The surface to be covered here is mixed. A patch of aromatic and aliphatic side chains on the target's strands wants greasy contact, but charged loops frame it, and a neighboring helix offers polar and acidic groups beside a few hydrophobic ones. A binder has to bury the patch without leaving charges or polar groups poorly matched at its rim.

The target is the Activator of Hsp90 ATPase homolog 1-like protein from the Chryseobacterium group: METIKIDITILAPASKVWELYTQSAHIAKWNVVDNRWKCGASNVDFREGGEFKNTMSLKDGSYSFDYAGTFESIVPGQKIIYRTKDGRTVVVDFETIDPTTTRISQDIEPDKLNSFESQRQEYYNILNNFHKYVENH

The starting binder, an 89-residue minibinder, is: SKREEIKKKLKQKIKVFKRAMKKFGVSDEEFYRYIRDLFEDFGFDYDGDDDDDDFDDFDDDDDDDDKTSASMPILHMYDEIAEVLKQLQ

This is the structural model for those sequences.
Amino acid sequence: METIKIDITILAPASKVWELYTQSAHIAKWNVVDNRWKCGASNVDFREGGEFKNTMSLKDGSYSFDYAGTFESIVPGQKIIYRTKDGRTVVVDFETIDPTTTRISQDIEPDKLNSFESQRQEYYNILNNFHKYVENH
Amino acid sequence: SKREEIKKKLKQKIKVFKRAMKKFGVSDEEFYRYIRDLFEDFGFDYDGDDDDDDFDDFDDDDDDDDKTSASMPILHMYDEIAEVLKQLQ
């Protein structure tokens, strides 16, 4: 079964990348596909077995939905495995390249409704928004 | 009746989703195709009044999707409608 594999190298220490990726106040700022959207709320119980729920809302207020799941495994500063509410597994890896450079990688089980490339592009756009967010914080 | 309440809720959800999906570049034709497929998966016929289909079949299948940034909203729509359809089975 083929999974979506994306990564980005970020000029920031791994501890900073980890903090900005995992805290709900930060997630609410970067976790969007494009500028029509905002993350209106992020609720994260960041522990193994903990749940997360990120509410994605159009800025004009006309539509929203929840992206939710459960953390299955957390290796602090290195790896997060979570499972979406619809049962898909996502693996997130944080690799220290050097003290000021971190590679974040994602291995994402695709849904069965949407094309592989459409999903890959959406996940990559979000990861790239995260990259830009880290650069400005 | 409870079944009638569920059908009314379903019709309202479909109207809301149609409007939202249009904002994401999902045409009315594509939208109703998603809806018909979903109804079929649960053993129902969707009999919406909007299925005007006199289109010639020369269109390439370009549902591959580089053209849409709507995967997560579409997945959410399917999940929401599927939950309601389960109540009718």
């Amino acid at each position: 079964m083929e999974t979506i594999k994306i990564d980005i190298t970020i000029l920031a220490p791994a501890s900073k990348v980890w903090e900005l990726y995992t805290q709900s106040a930060h997630i609410a700022k970067w976790n969007v596909v494009d500028n029509r959207w905002k993350c209106g709320a992020s609720n994260v119980d960041f522990r193994e077995g903990g749940e997360f729920k990120n509410t994605m809302s159009l800025k004009d207020g006309s539509y929203s939905f929840d992206y939710a799941g459960t953390f299955e495994s957390i290796v602090p500063g290195q790896k997060i495995i979570y499972r979406t509410k619809d049962g898909r597994t996502v693996v997130v890896d944080f690799e220290t390249i050097d003290p000021t450079t971190t590679r974040i990688s994602q291995d994402i089980e695709p849904d069965k409704l949407n094309s592989f490339e459409s999903q890959r592009q959406e996940y990559y756009n979000i990861l790239n928004n995260f990259h830009k967010y880290v650069e400005n914080h | 009746s409870k079944r009638e309440e569920i059908k009314k809720k379903l019709k309202q959800k479909i109207k809301v989703f149609k409007r939202a999906m249009k904002k994401f570049g999902v045409s009315d034709e594509e939208f109703y195709r998603y809806i018909r497929d979903l109804f079929e998966d649960f053993g129902f016929d969707y009999d919406g009044d909007d299925d005007d289909d006199d289109f010639d079949d020369f269109d390439d299948d370009d549902d591959d999707d580089d053209k849409t940034s709507a995967s997560m909203p579409i997945l959410h729509m399917y999940d929401e409608i599927a939950e309601v359809l389960k109540q009718l089975q």

Both the structures and the outcomes below are computed, not measured, with each predicted complex judged at its interface; whether any of these designs binds in reality is unknown.

In the starting model, two binder helices do most of the work. On the first, Phe17, Ala20 and Phe24 cover the target's Tyr63, Phe24 also reaches the target's Trp37 and Leu58, and Lys23 forms a salt bridge with the target's Asp60. On the third, Met72, Pro73 and His76 lie against the target's Phe65, Ser71 hydrogen-bonds around the target's Asn114, Ser118 and Glu122, and Leu75 and Tyr78 meet the target's Leu113.

The first design changes methionine 21 to valine, lysine 23 to methionine, leucine 75 to tryptophan and tyrosine 78 to isoleucine. The model suggests that this combination leaves affinity for the target lower than before. The binder no longer settles into a reliable predicted position, so its new contacts cannot be read. Losing the lysine's charge opposite the target's Asp60 may contribute, but the four swaps are not separated. The parent sequence stays as it was.

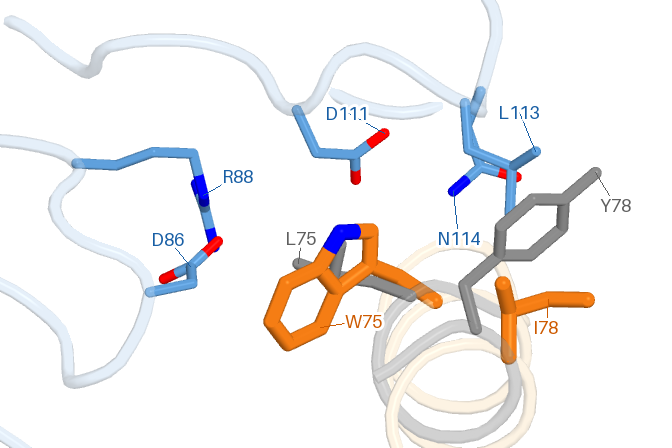
Leucine 75 to tryptophan and tyrosine 78 to isoleucine near the target's Asp111 and Leu113, with the old side chains gray, the new ones orange and the target's residues blue. Throughout, dashed lines are the polar contacts of just the one model drawn; a bond that most other predictions lack is treated as absent in the text.

The next design carries phenylalanine 17 to leucine, aspartate 63 to asparagine, aspartate 65 to isoleucine and leucine 75 to asparagine. Introduced into this binder, the set is predicted to be a neutral change for binding. Leu17 loses the phenylalanine's contact with the target's Tyr63, and Phe24 lets go of that tyrosine too. Asn75 gives up the target's Leu113 but stays against Asp111 and gains a hydrogen bond to Asp86. That polar gain may offset some lost hydrophobic contact. Positions 63 and 65 touch nothing steadily before or after. None of the four is kept.

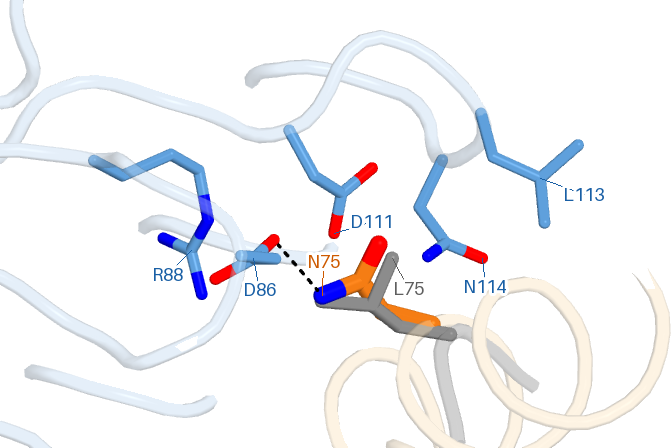
Leucine 75 to asparagine, with the target's Asp86, Asp111 and Leu113 among the residues drawn.

Another design combines phenylalanine 17 to leucine, serine 69 to asparagine and tyrosine 78 to tryptophan. For this binder, the trio is predicted to hinder binding badly. In the parent sequence, Phe17 covers the target's Tyr63, Tyr78 covers Leu113, and Ser69 only grazes Val33 and Glu122. The altered complex has no dependable arrangement, so the contacts cannot show which swap does the damage. All three are dropped.

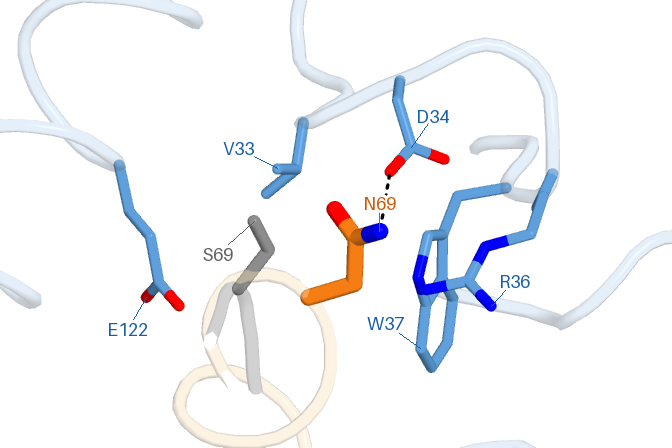
Serine 69 to asparagine beside the target's Val33, Asp34, Arg36, Trp37 and Glu122.

Three swaps to leucine come together next, at methionine 21, phenylalanine 24 and alanine 70. The model suggests that they leave affinity for the target where it was. Leu24 keeps the phenylalanine's contacts with the target's Trp37 and Leu58 but loses Tyr63, which Pro73 now reaches. The backbone hydrogen bonds from residue 70 to the target's Glu122 and from Lys23 to Arg36 disappear. Leucine is still hydrophobic, which probably lets it hold part of the aromatic patch. The parent sequence is unchanged.

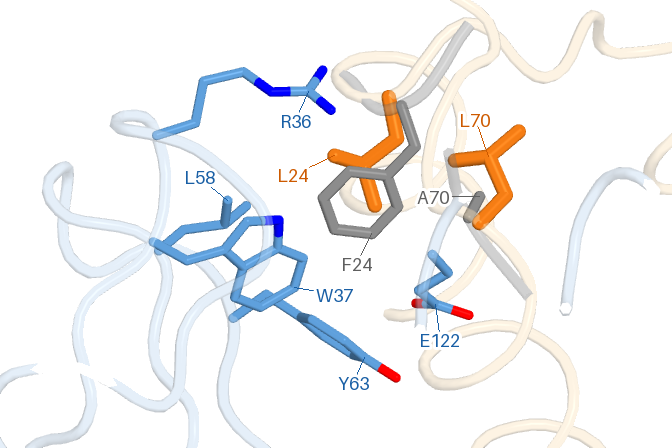
Phenylalanine 24 to leucine and alanine 70 to leucine, with the target's Trp37, Leu58, Tyr63 and Glu122 among the residues drawn.

A single swap follows, methionine 77 to glutamine. Introduced into this binder, it is predicted to be a large setback for binding. Met77 has no steady contact with the target beforehand, and the glutamine version gives no trustworthy placement of the binder. The contacts therefore do not explain the loss. Methionine stays at 77.

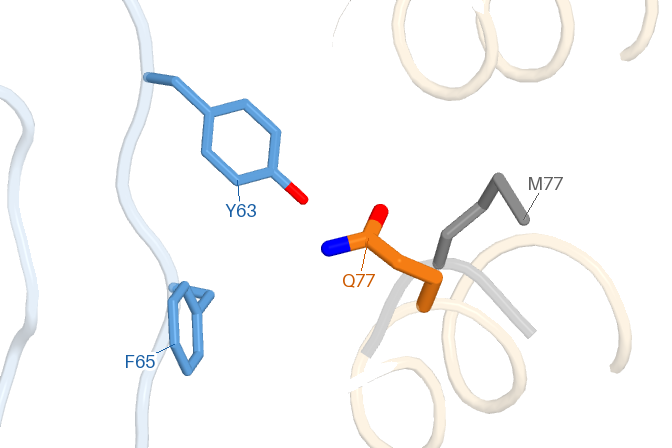
Methionine 77 to glutamine, laid onto the earlier design's pose, near the target's Tyr63 and Phe65.

Histidine 76 to threonine is also tested alone. For this binder, the swap is predicted to hinder binding. His76 lies against the target's Phe65 in the parent sequence; with threonine, the modelled complex becomes uncertain. Threonine is smaller and has no aromatic ring, so it may cover that phenylalanine less well. Histidine is retained.

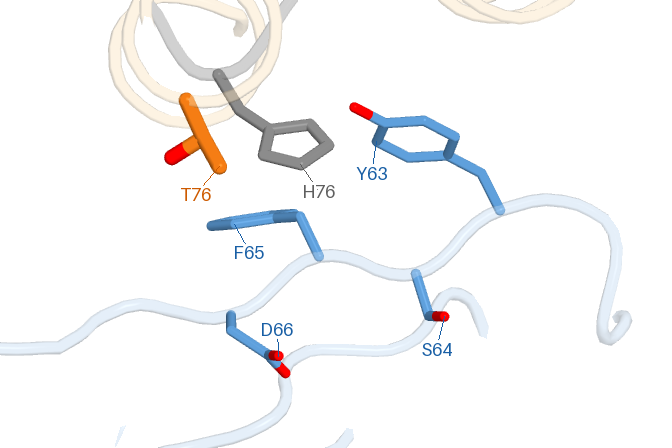
Histidine 76 to threonine, with the target's Tyr63 and Phe65 among the residues drawn.

The following design joins alanine 20 to serine, proline 73 to arginine and leucine 75 to phenylalanine. The model suggests that this set leaves affinity for the target much lower than before. Pro73 originally sits on the target's Trp37 and Phe65, Ala20 on Tyr63, and Leu75 on Asp111 and Leu113. No replacement contacts can be trusted. A charged arginine is a doubtful match for the aromatic pair, though its share of the loss is unknown. None of the swaps goes forward.

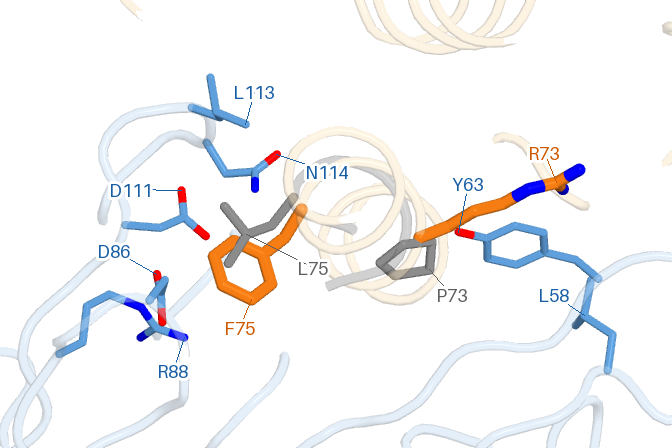
Leucine 75 to phenylalanine and proline 73 to arginine, with the target's Leu58, Tyr63, Asp111 and Leu113 among the residues drawn.

Four positions change next: phenylalanine 24 to tyrosine, serine 69 to lysine, methionine 72 to phenylalanine and histidine 76 to tryptophan. Introduced into this binder, the group is predicted to be a setback for binding. Met72 starts out against the target's Phe65, Tyr123 and Ile126, while Phe24 and His76 cover other parts of the aromatic patch. The interface loses its reliable arrangement, perhaps because the larger ring at 76 fits poorly, but the combination hides the cause. The parent sequence stands.

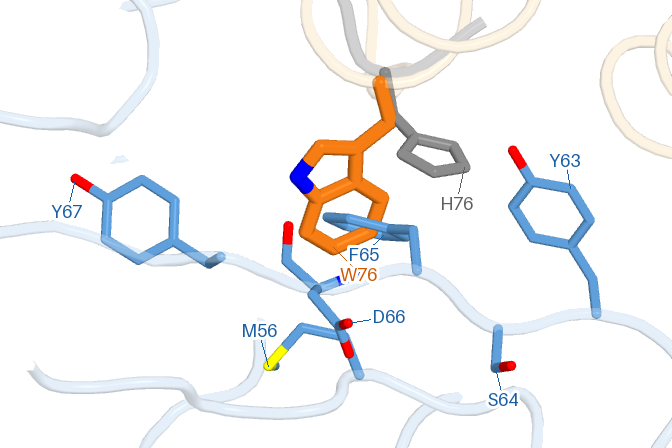
Histidine 76 to tryptophan, laid onto the earlier design's pose, with the target's Tyr63, Phe65 and Tyr67 among the residues drawn.

Tyrosine 34 to aspartate, proline 73 to aspartate and leucine 75 to tyrosine form the next design. For this binder, they are predicted to hinder binding severely. Tyr34 makes only slight contact with the target's Asn114, but Pro73 and Leu75 both have established partners. The new complex cannot be placed with confidence. Putting a negative charge where Pro73 meets the target's Trp37 and Phe65 is a plausible problem, not an isolated one. The three original residues remain.

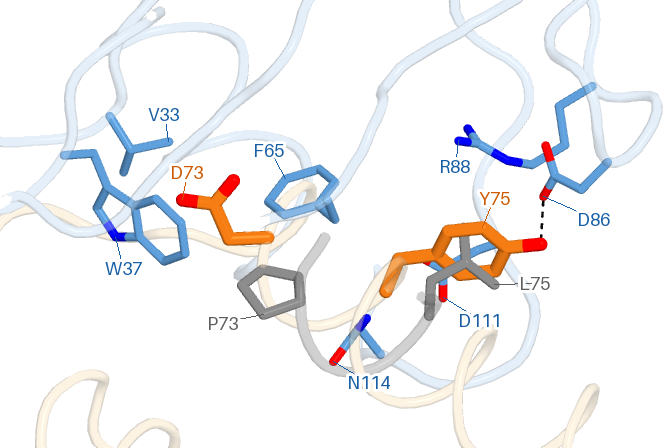
Leucine 75 to tyrosine and proline 73 to aspartate, with the target's Trp37, Phe65 and Asp111 among the residues drawn.

Serine 71 to aspartate is a lone swap. The model suggests that it leaves affinity for the target far lower than before. Ser71 makes hydrogen bonds to the target's Ser118 and Glu122, and its backbone bonds to Asn114 and Glu122. With aspartate, no dependable interface is predicted. The likely reason is repulsion between the new negative charge and the target's Glu122. Serine stays.

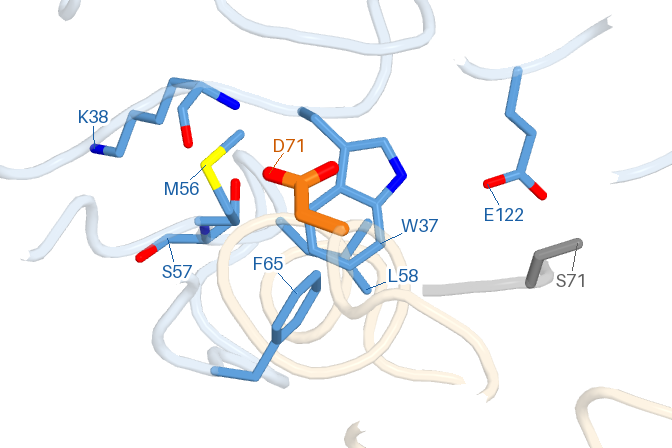
Serine 71 to aspartate, laid onto the earlier design's pose, with the target's Trp37, Phe65 and Glu122 among the residues drawn.

Proline 73 to alanine is next, again alone. Introduced into this binder, it is predicted to be an improvement for binding. Ala73 keeps contact with the target's Trp37 and Phe65, Met72 adds contact with Glu122, and Ala70 loses its backbone hydrogen bond to that glutamate. Alanine is small, nonpolar and more at home in a helix than proline, which may be why it suits this spot. Ala73 enters the parent sequence.

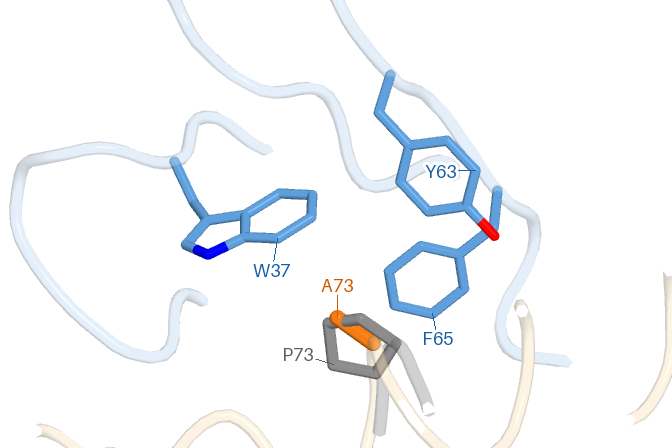
Proline 73 to alanine against the target's Trp37, Tyr63 and Phe65.

On that background, phenylalanine 17 becomes valine, leucine 75 isoleucine and histidine 76 lysine. For this binder, the combination is predicted to hinder binding greatly. Phe17 and His76 had been covering the target's Tyr63 and Phe65, and Leu75 had been touching Asp111. The predicted arrangement is no longer reliable. Lysine offers no aromatic surface to Phe65, a possible contributor among three. Ala73 alone is carried on.

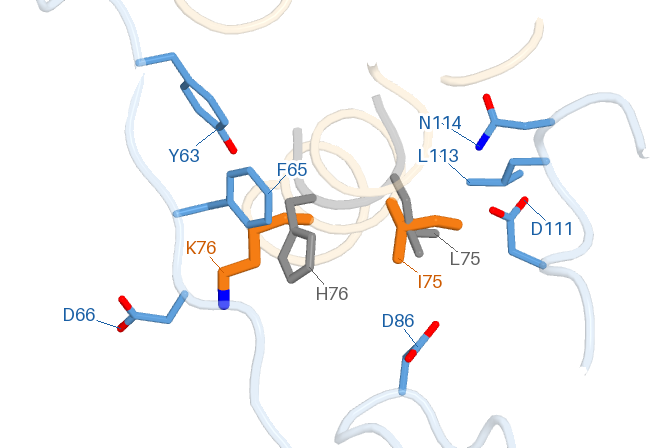
Leucine 75 to isoleucine and histidine 76 to lysine, with the target's Tyr63, Phe65 and Asp111 among the residues drawn.

Threonine 68 to valine is tried by itself. The model suggests that it leaves affinity for the target where it was. Thr68 both touches and hydrogen-bonds the target's Arg36; Val68 keeps the touch but, lacking a polar group, loses the bond. That bond appears to matter little here. Threonine remains.

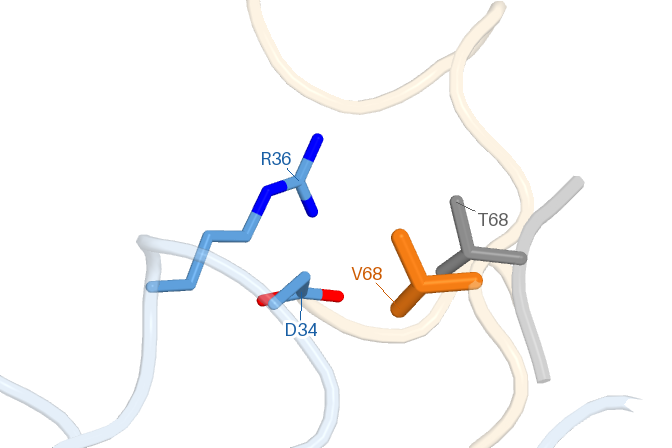
Threonine 68 to valine beside the target's Asp34 and Arg36.

Serine 71 to asparagine, also alone, comes next. Introduced into this binder, it is predicted to be a neutral change for binding. The backbone bonds to the target's Asn114 and Glu122 persist. The asparagine side chain bonds to both the side chain and backbone of Ser118, giving up serine's bond to Glu122. Being polar but uncharged, it probably avoids aspartate's repulsion. The parent sequence keeps serine.

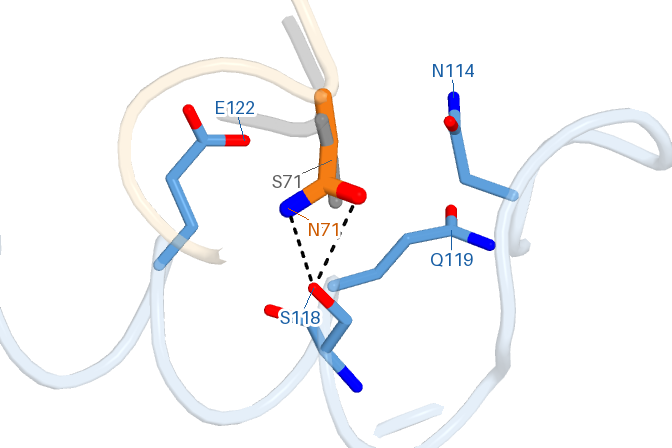
Serine 71 to asparagine among the target's Asn114, Ser118, Gln119 and Glu122.

Asparagine 71 now returns with tyrosine 34 to lysine and aspartate 79 to asparagine. For this binder, the trio is predicted to help binding. Asn71 makes the same hydrogen bonds as when tried alone. Lys34 keeps the tyrosine's contact with the target's Leu113 and adds a hydrogen bond to its backbone, while residue 79 still only grazes Asp86. Lysine's added polar contact may help, but the gain belongs to the set. All three join Ala73 in the parent sequence.

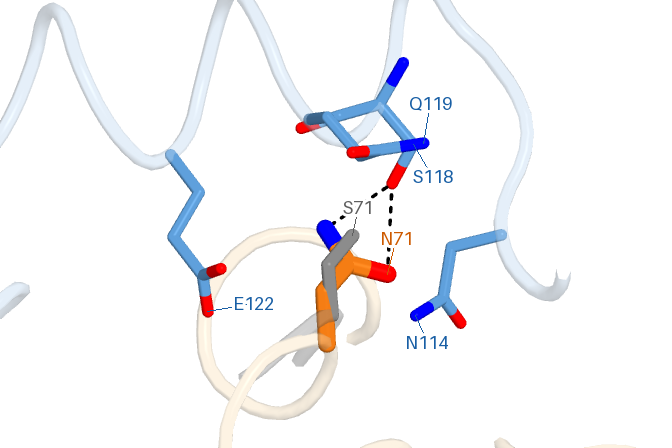
Serine 71 to asparagine in the combined design, with the target's Asn114, Ser118, Gln119 and Glu122.

The next set is alanine 20 to leucine, threonine 68 to valine, isoleucine 74 to leucine and methionine 77 to glutamine. The model suggests that it leaves affinity for the target higher than before. Leu20 now covers the target's Tyr63, and Gln77 touches and hydrogen-bonds the same residue. Val68 stays against Gln121 and Glu122; Leu74 changes little. Phe17 loses Tyr63 as Val16 gains it. Leucine's larger hydrophobic surface may help at 20, though no single swap can claim the result. All four are carried forward.

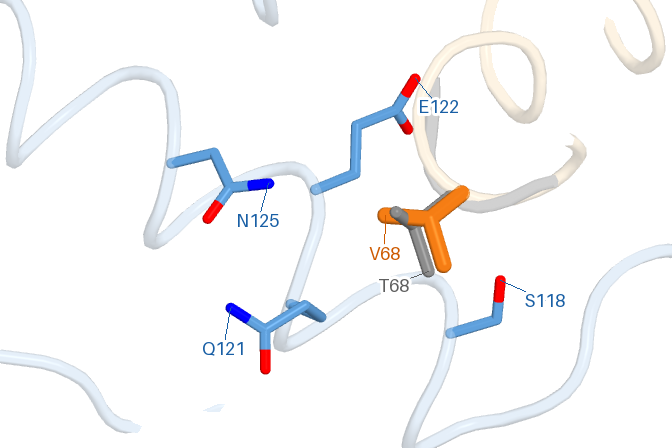
Threonine 68 to valine beside the target's Ser118, Gln121, Glu122 and Asn125.

Finally, valine 16 becomes alanine, serine 69 asparagine, methionine 72 tyrosine and alanine 73 glutamine. Introduced into this binder, the group is predicted to be a large setback for binding. The binder shifts on the target. Tyr72 loses Met72's contacts with Tyr67, Tyr123 and Ile126, and its backbone bond to Glu122. Asn69 loses the bonds to Arg36 and Trp37, Ala16 loses Tyr63, and Lys23 loses its salt bridge with Asp60. The larger, polar tyrosine may suit Met72's pocket poorly, but the swaps are not separated. None is kept.

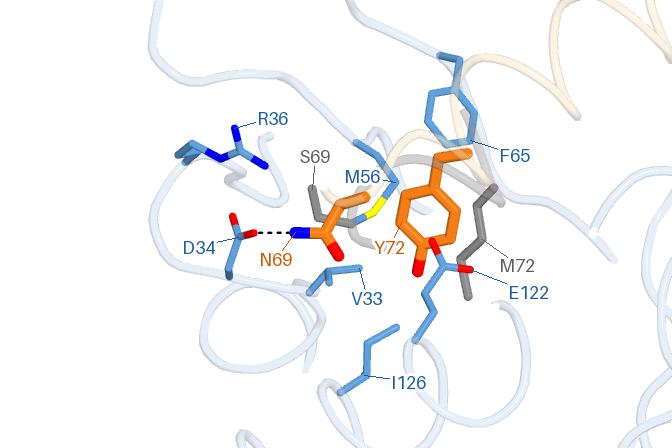
Methionine 72 to tyrosine and serine 69 to asparagine, with the target's Val33, Arg36, Phe65, Glu122 and Ile126 among the residues drawn.

The best design overall is therefore the preceding parent sequence, with Leu20, Lys34, Val68, Asn71, Ala73, Leu74, Gln77 and Asn79. It is predicted to bind far better than the starting design: SKREEIKKKLKQKIKVFKRLMKKFGVSDEEFYRKIRDLFEDFGFDYDGDDDDDDFDDFDDDDDDDDKVSANMALLHQYNEIAEVLKQLQ

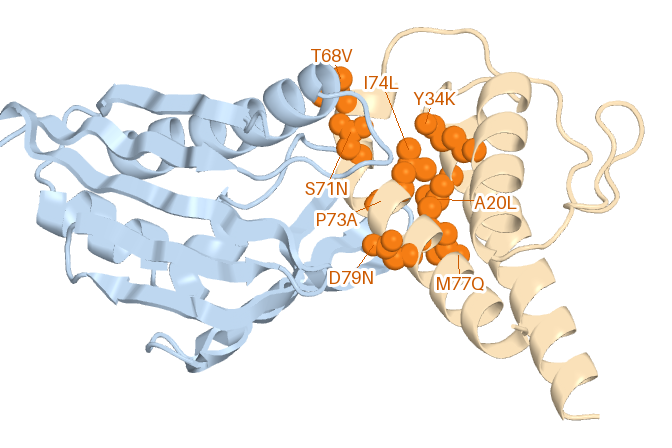
The whole final complex, with the target pale blue, the binder pale orange and the side chains that differ from the start shown as orange spheres.

For this target, the predictions favor a binder whose first helix lays hydrophobic side chains at 16, 20 and 24 over Tyr63, Trp37 and Leu58, with Lys23 facing Asp60. On the third helix, they favor a small nonpolar residue at 73, where alanine has the clearest support, and flexible, hydrophobic methionine at 72. Histidine at 76 is worth keeping against Phe65, since threonine alone does worse. Position 71 wants a polar, uncharged side chain near Ser118 and Glu122; aspartate there is the clearest thing to avoid. Leucine at 75 and tyrosine at 78 remain sensible near Leu113, although their replacements were never tested alone. Lys34 and Leu20 look useful, but only within groups. Glutamine at 77 depends on context: harmful alone in the starting design, it sits comfortably in the best one. Charged or bulkier polar groups at 73 appear only in designs that fare worse, so they are best avoided until tested singly.